Shaping an antibody Fv against a helical type III secretion co-chaperone

A helical surface that mixes exposed hydrophobic groups with charged and amide side chains poses a double problem: a binder must cover the nonpolar parts without depriving the polar ones of hydrogen-bonding partners. The site studied here, on a Vibrio type III secretion needle protein co-chaperone of the EscE/YscE/SsaE family, was of this kind.

The target sequence was: MSNTNKFDELIKDQENWISQLSNSLSNLKKYKSGELSCSEEHFNRIKQEHHNLAKAVSAISERINNVR

The starting Fv was: VH: QVQLVQSGAEVKKPGASVKVSCKASGYTSDYLAVSWVRQAPGQGIEWMGWINSLIDETNYAQKVQGRVTMTTDRSTSTAYMDLRSLRSDDTAVYYCARINLRDVTSLSGGGGMDVWGQGTTVTVSS VL: DVVMTQSPLSLPVTLGQPASISCRSSQSLLDDNGNNQLNWFQQRPGQSPRRLIYKASNRSSGVPDRFSGSGSGTDFTLKISRVEAEDVGFYYCMQSYHHPGTFGGGTKVEIK

Computed backbone of the complex, before any changes:
């Protein structure tokens, strides 16, 4: 796979993860404010997913930084 | 045209271990997210777990917890599933399936599964 | 675990006629972004499964448009608008929202 193709795929991945992380943050705000409600178990799952999305964004950022 | 190619069929005795490999090709990224499932003869599909090397997470089904280890080798784009202490009811076709991370909104659910390996028959008999 | 119940278990169909498979989940599959994390897979005789539908209604690349998915929450349907000979095999729904991911028991589609 060429470096150009690898970089393009990393950008697509990062766009996807940033979008998902932004949506996750929006939902966290709505649950905390009371605009939406959920069980404590569901809220903990949302927090865990937010954390994992942040890990994905960070992992892709590192890979982008290593492209020549 | 992502492809997953699995290792060949295995015949094992009860108490042994089996390690199935799943080599990915056609990727542009160097991370691998894979679900493992199995299908006993004449039965439906049972989820075993997943591994996601992008976020360094694994998750195993309760039924196989403690007997299974899933790993990846980033340099060879290969995922592995190691099942230990085999029993006759572990006889099945084992599949790996790519978790297409662009098709999911939950990293925990093991979804995506858009590309499947050809399957690896594991027979456990005494 | 979330129980996925498919009906019918066996579906004899006539070539060129429509087919419909139902899948019901014991818990809602609607995530916080409005997506239903429900997948449909086809397994032709002697082959590995292939994904047909993800997020309840999105058709996977290369899947013919005679396949469509619908439903929300707990009730989902896979439709084949005109069954072809190559559509024989088993069909499975799978939820990927709750841990652990779980499959339905399968529906056998066969030509009568």
């Amino acid at each position: 796979m060429s470096n150009t193709n690898k970089f393009d795929e990393l950008i697509k991945d990062q766009e996807n993860w940033i979008s998902q992380l932004s949506n996750s943050l929006s939902n966290l705000k709505k649950y905390k404010s009371g605009e939406l409600s959920c069980s404590e178990e569901h809220f903990n799952r949302i927090k865990q997913e937010h954390h994992n999305l942040a890990k994905a964004v960070s992992a892709i950022s590192e890979r982008i930084n290593n492209v020549r | 045209q992502v492809q997953l190619v699995q290792s060949g069929a295995e015949v094992k005795k009860p108490g042994a271990s089996v390690k199935v490999s799943c080599k990915a090709s056609g990727y542009t990224s160097d991370y691998l997210a894979v679900s493992w499932v199995r299908q006993a003869p004449g039965q439906g599909i049972e989820w075993m777990g997943w591994i996601n090397s992008l976020i360094d997470e694994t998750n195993y089904a309760q039924k196989v917890q403690g007997r299974v280890t899933m790993t990846t080798d980033r340099s060879t784009s290969t995922a592995y599933m190691d099942l230990r202490s085999l029993r006759s009811d572990d006889t099945a076709v084992y599949y790996c399936a790519r978790i297409n991370l662009r098709d999911v909104t939950s990293l925990s659910g093991g979804g995506g599964m858009d590309v499947w390996g050809q399957g690896t028959t594991v027979t456990v008999s005494s | 675990d979330v129980v996925m119940t498919q009906s019918p278990l066996s579906l004899p169909v006539t070539l060129g006629q429509p087919a419909s498979i139902s899948c019901r989940s014991s818990q809602s599959l609607l995530d916080d972004n409005g997506n239903n994390q429900l997948n449909w897979f086809q397994q032709r005789p002697g082959q590995s499964p292939r994904r047909l539908i993800y997020k309840a209604s999105n058709r996977s690349s290369g899947v013919p448009d005679r396949f469509s998915g619908s439903g929300s929450g707990t009730d989902f349907t896979l439709k084949i608008s005109r069954v072809e000979a190559e559509d024989v095999g088993f069909y499975y729904c799978m939820q990927s929202y709750h841990h652990p991911g779980t499959f339905g028991g399968g529906t056998k589609v066969e030509i009568k």

Numbering ran sequentially along each chain; binder residues are marked VH or VL, and unmarked residues belong to the target. All structures and effects on binding were computed, and none was measured experimentally.

In the starting model, VH Leu54, VH Ile55 and VH Leu107 lay against a patch formed by Trp17, Asn52, Leu53, Ala56 and their neighbours. Around it, VH Arg102 formed salt bridges with Glu9 and Asp13, VH Asp30 with Arg63, and VH Glu57 with Lys55. Each variant was made from, and compared with, the best design so far.

Mutating VH tyrosine 27 to valine was expected to make binding no different. Neither side chain at this CDR-H1 position touched the target steadily, so the aromatic ring apparently contributed little to the interface. The starting design was retained.

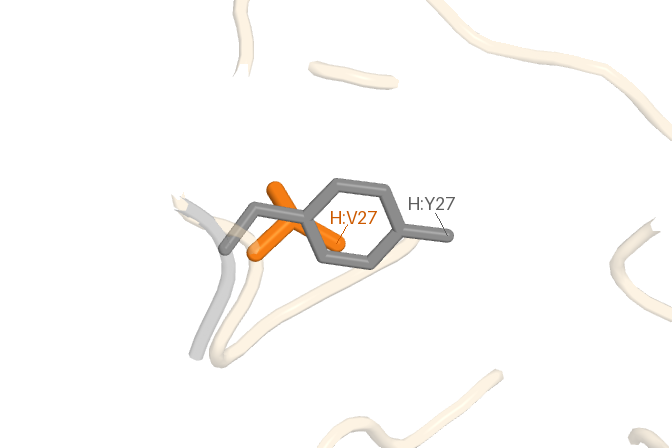
VH tyrosine 27 to valine, with no target residue near enough to draw; in the close-ups, old side chains are gray, new ones orange and target residues blue. Only one of the repeated predictions is pictured each time, with dashes for its possible hydrogen bonds; a bond that most other predictions lack is treated as absent in the text.

The variant combining VH serine 29 to tyrosine with VH serine 108 to isoleucine was classed as affinity-enhancing by prediction. In CDR-H1, VH Tyr29 reached Leu10, where serine had made no steady contact. In CDR-H3, VH Ile108 exchanged the serine's hydrogen bond to Glu49 for packing against Arg45 and Glu49. Charged side chains have nonpolar stems, which plausibly suited isoleucine, although the two mutations could not be credited separately. Both were carried forward.

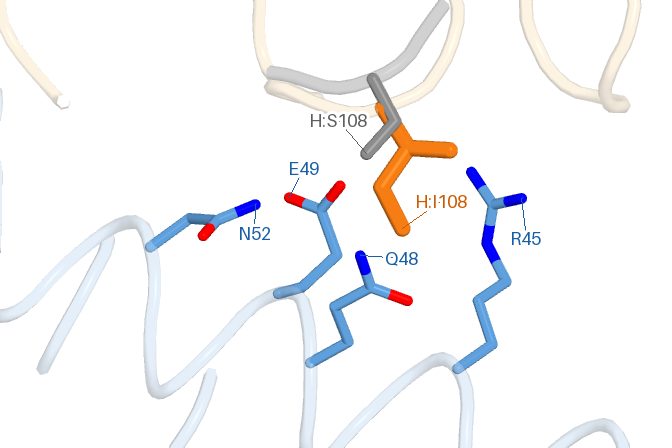
VH serine 108 to isoleucine, with target Arg45, Gln48, Glu49 and Asn52.

Following mutation of VH glycine 112 to alanine, the complex showed essentially unchanged predicted binding. This CDR-H3 position made no steady target contact with or without the methyl group, and glycine was kept.

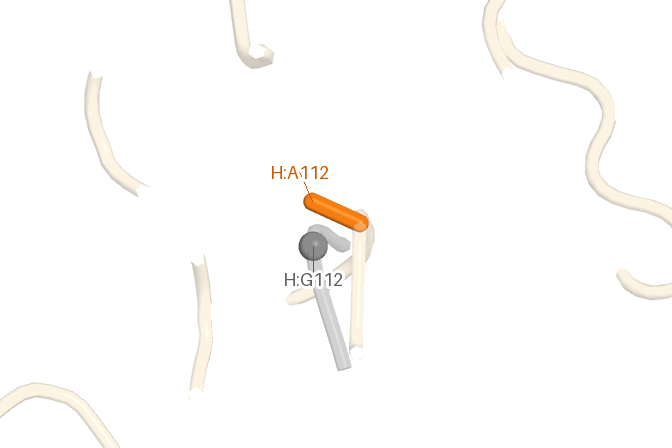
VH glycine 112 to alanine, with no target residue close enough to show.

Changing VH isoleucine 55 to threonine was expected to make binding much weaker. The CDR-H2 isoleucine had packed against Asn52, Lys55 and Ala56, with a backbone hydrogen bond to Lys55. The variant could not be placed on the target with confidence, so its contacts were unknown. A smaller, more polar side chain may have covered this surface poorly, and the mutation was discarded.

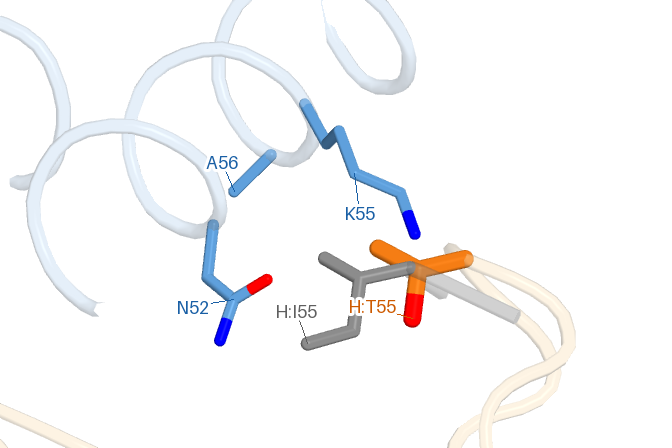
VH isoleucine 55 to threonine, with target Asn52, Lys55 and Ala56.

The neighbouring mutation, VH leucine 54 to phenylalanine, was predicted to be affinity-reducing. The ring kept the leucine's contacts with Trp17, Ala56 and Ala59 and extended to Ile60 and Arg63, but VH Leu107 lost its packing on Asn52 and Leu53. The extra bulk may have prevented the two loops from settling on the patch together. Leucine was retained.

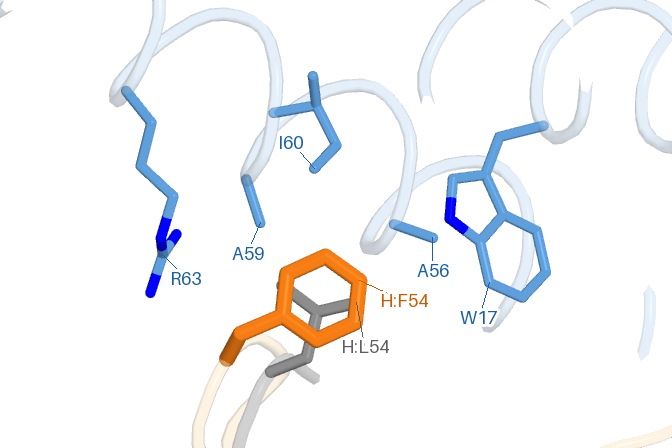
VH leucine 54 to phenylalanine, with target Trp17, Ala56, Ala59, Ile60 and Arg63.

After mutation of VL glycine 101 to histidine, the complex showed improved binding in the model. Neither residue at this CDR-L3 position contacted the target steadily. Elsewhere, VH Ile108 gained packing on Gln48 and VH Arg102 was no longer close to the like-charged Lys12, although hydrogen bonds to Arg45 and Tyr31 were lost. Any benefit was probably indirect, perhaps through loop positioning. The histidine was carried forward.

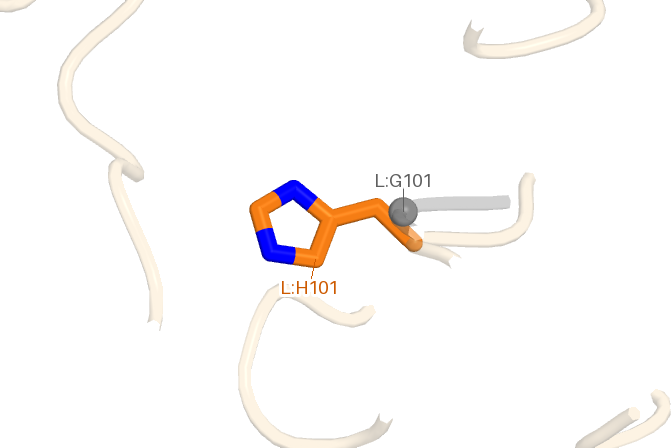
VL glycine 101 to histidine, with no target residue within drawing range.

Introducing VH aspartate 103 to glutamate was expected to make binding tighter. The mutation preserved the charge and lengthened the side chain by a methylene group, and neither residue made steady target contact. Further along CDR-H3, VH Leu107 gained a backbone hydrogen bond to Asn52, suggesting a better-seated loop. This variant became the best design so far.

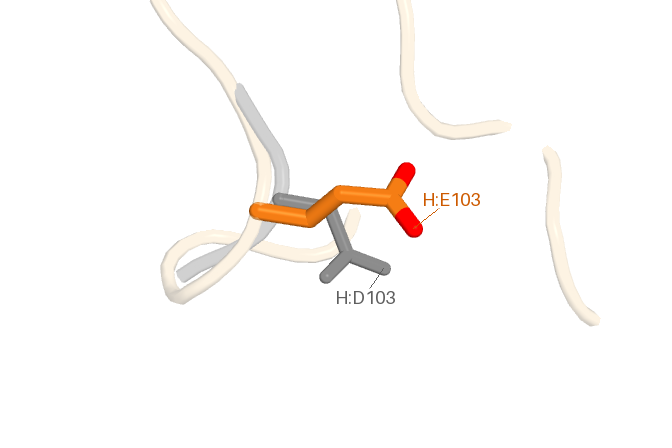
VH aspartate 103 to glutamate, with no target residue near enough to appear.

VH isoleucine 55 to leucine was classed as strongly affinity-reducing in the calculations. Leucine reproduced the contacts with Asn52, Lys55 and Ala56, so these did not explain the result. Elsewhere, VH Val104 gained packing on Trp17, but VH Tyr31 lost its packing on Arg63, and the hydrogen bonds from VH Leu107 to Asn52 and from VL Asn33 to Asn27 disappeared. Together with the threonine result, this suggested that the position needed both the nonpolar bulk and the branching of isoleucine, which was kept.

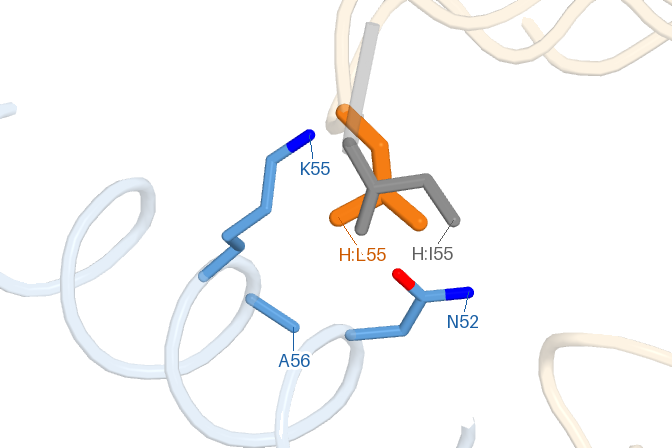
VH isoleucine 55 to leucine, with target Asn52, Lys55 and Ala56.

Following VH leucine 101 to isoleucine and VH serine 106 to arginine, both in CDR-H3, predicted binding was greatly impaired. VH Ile101 packed on Trp17, which the leucine had only grazed. VH Arg106, however, gave up the serine's hydrogen bond to Glu49 and merely brushed Gln20, Arg45 and Glu49, forming no salt bridge. The VH Leu107 bond to Asn52 and VH Ile108 packing on Arg45 were also lost. Arginine may have been too large here, but either mutation could have been responsible, and neither was kept.

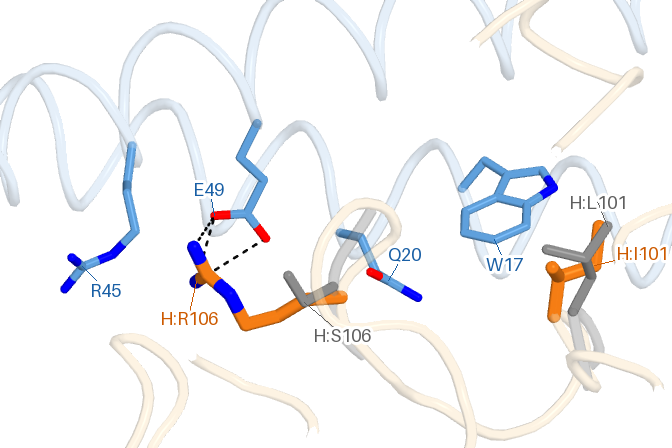
VH leucine 101 to isoleucine and VH serine 106 to arginine, with target Trp17, Gln20, Arg45 and Glu49.

Combining VH threonine 105 to histidine with VH isoleucine 108 to lysine was expected to make binding far weaker. The histidine packed on Gln20, which the threonine had scarcely reached. The lysine held no steady contact, whereas isoleucine had covered Arg45, Gln48 and Glu49 and made a backbone hydrogen bond to Glu49. The salt bridge between VH Glu57 and Lys55 also disappeared. Losing nonpolar cover while adding a positive charge near Arg45 was a plausible cause, though not an isolated one. The pair was discarded.

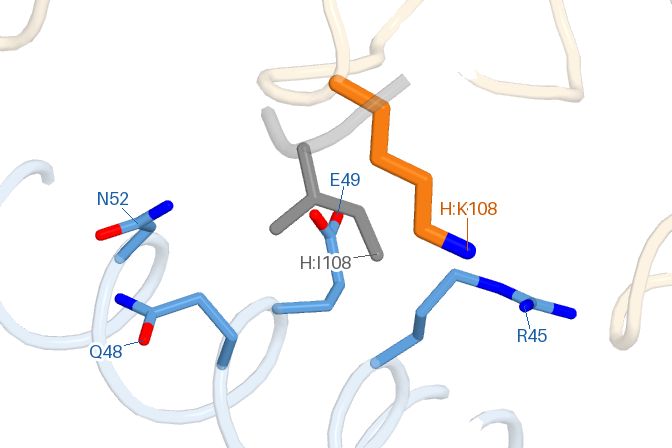
VH isoleucine 108 to lysine, with target Arg45, Gln48, Glu49 and Asn52.

The variant pairing VH serine 106 to proline with VH leucine 107 to isoleucine was computed to be affinity-reducing. Proline packed on Glu49 but could not donate the serine's hydrogen bond. VH Ile107 still lay against Trp17, Asn52 and Leu53, yet lacked the backbone bonds to Glu49 and Asn52, and VH Ile108 lost its packing on Arg45 and Gln48. Both new residues restrict backbone geometry and may have distorted the loop. Neither was adopted.

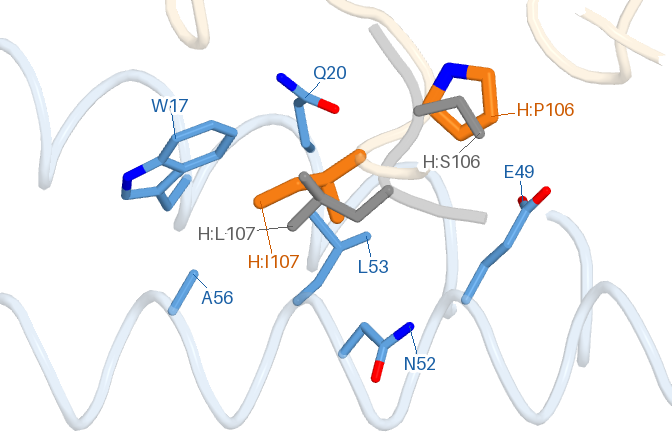
VH leucine 107 to isoleucine and VH serine 106 to proline, with target Trp17, Gln20, Glu49, Asn52, Leu53 and Ala56.

With VH leucine 101 mutated to threonine, the complex showed impaired predicted binding. Threonine packed on Trp17 and made a backbone hydrogen bond to Asn16, both only grazed before. However, VH Arg102 again approached Lys12, and the hydrogen bonds from VH Ser106 to Glu49 and from VH Leu107 to Asn52 were lost. The closer local contact seemed to come at the expense of the rest of CDR-H3, and leucine stayed.

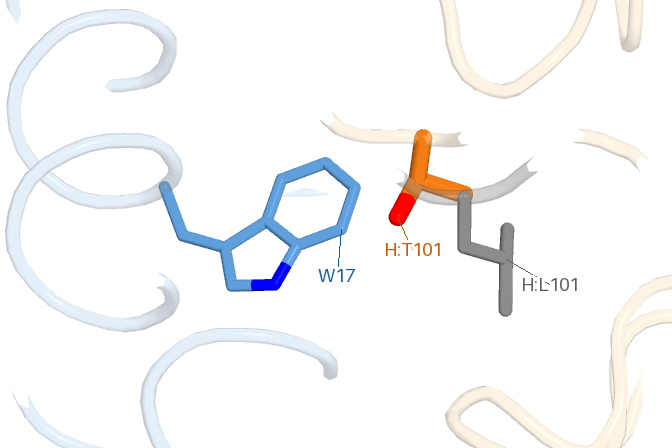
VH leucine 101 to threonine, with target Trp17.

Changing VL tyrosine 97 to phenylalanine was expected to leave binding about the same. Both rings packed on Arg45 from CDR-L3, suggesting that the hydroxyl group was dispensable at this stage. Tyrosine was retained.

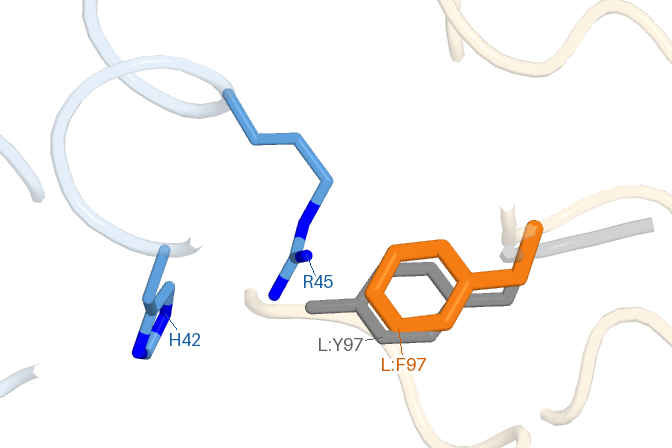
VL tyrosine 97 to phenylalanine, with target His42 and Arg45.

VH serine 106 to asparagine, together with VL serine 60 to alanine, was classed as affinity-reducing by prediction. The CDR-L2 position made no steady target contact in either form. VH Asn106 only skimmed Gln20 and Glu49, losing the serine's hydrogen bond, and VH Leu107 lost its bond to Asn52. Every replacement of VH Ser106 had thus removed the bond to Glu49, suggesting that a small hydroxyl fitted best, though none was tested alone. Both mutations were dropped.

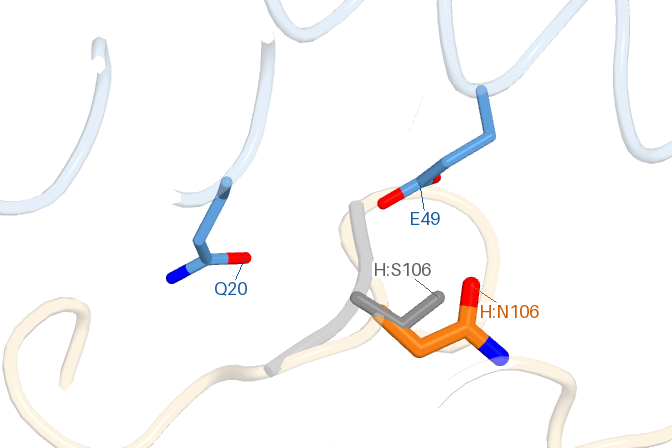
VH serine 106 to asparagine, with target Gln20 and Glu49.

Following VH leucine 101 to aspartate, modelled binding was impaired. Like threonine, aspartate packed on Trp17 and made a backbone hydrogen bond to Asn16. As with both earlier replacements, VH Tyr31 lost its packing on Arg63 and VH Leu107 its bond to Asn52. Since nonpolar, polar and charged substitutes shared this pattern, leucine probably helped position the loop through its shape, and it was kept.

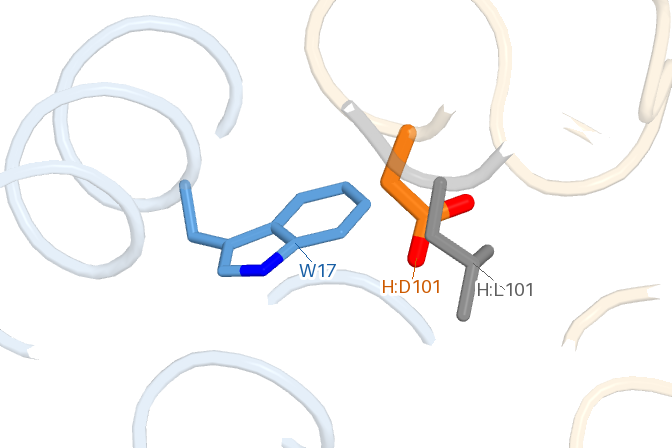
VH leucine 101 to aspartate, with target Trp17.

Mutating VH tyrosine 31 to glutamine was expected to make little difference to binding. The CDR-H1 tyrosine had hydrogen-bonded to the Ala59 backbone and packed on Arg63, whereas glutamine only brushed Arg63. These contacts were apparently expendable, so their loss was unlikely to explain earlier declines by itself. The mutation was not adopted.

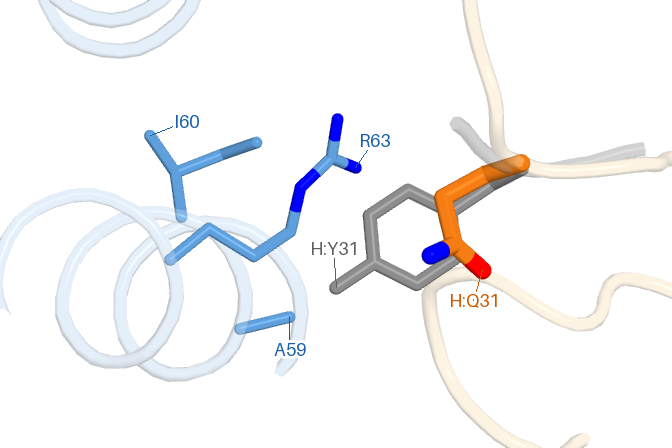
VH tyrosine 31 to glutamine, with target Ala59, Ile60 and Arg63.

The best design overall carried VH serine 29 to tyrosine, VH aspartate 103 to glutamate, VH serine 108 to isoleucine and VL glycine 101 to histidine. It was predicted to bind far better than the starting Fv, with a confidently modelled interface in which VH Tyr29 now packed on Asp13 and hydrogen-bonded to Trp17.

Its sequence was: VH: QVQLVQSGAEVKKPGASVKVSCKASGYTYDYLAVSWVRQAPGQGIEWMGWINSLIDETNYAQKVQGRVTMTTDRSTSTAYMDLRSLRSDDTAVYYCARINLREVTSLIGGGGMDVWGQGTTVTVSS VL: DVVMTQSPLSLPVTLGQPASISCRSSQSLLDDNGNNQLNWFQQRPGQSPRRLIYKASNRSSGVPDRFSGSGSGTDFTLKISRVEAEDVGFYYCMQSYHHPHTFGGGTKVEIK

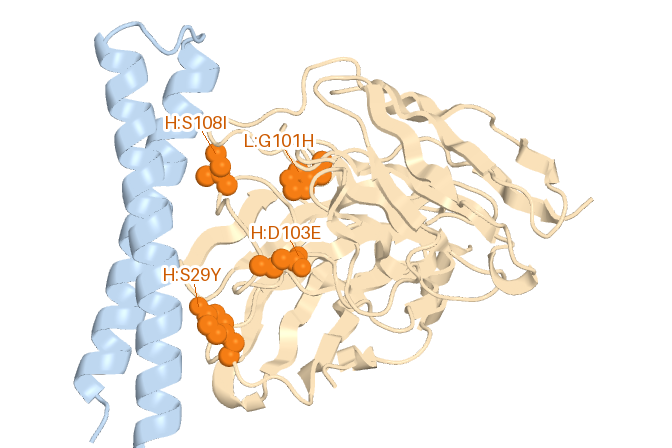
The whole final complex, with the target pale blue, the binder pale orange and side chains differing from the start as orange spheres.

Overall, the predictions favored closely fitted aliphatic side chains at the centre of this site: leucine at VH 54 and VH 107 against Trp17 and its neighbours, and isoleucine at VH 55 against Asn52, Lys55 and Ala56. The preferred design also covered the Arg45 to Glu49 stretch with isoleucine at VH 108, offered Glu49 a serine at VH 106, and placed aromatic rings at VH 29 and VL 97. Salt bridges to Glu9, Asp13, Lys55 and Arg63 framed this core, although their binder partners were never mutated. Glutamate at VH 103 and histidine at VL 101 were favored despite lacking steady target contact. The predictions argued against extra bulk at VH 54, even conservative changes at VH 55, replacement of VH Leu101 and, less certainly, long cationic side chains at VH 106 or VH 108. New local contacts were generally poor trades when they cost CDR-H3 its hydrogen bonds to Glu49 and Asn52.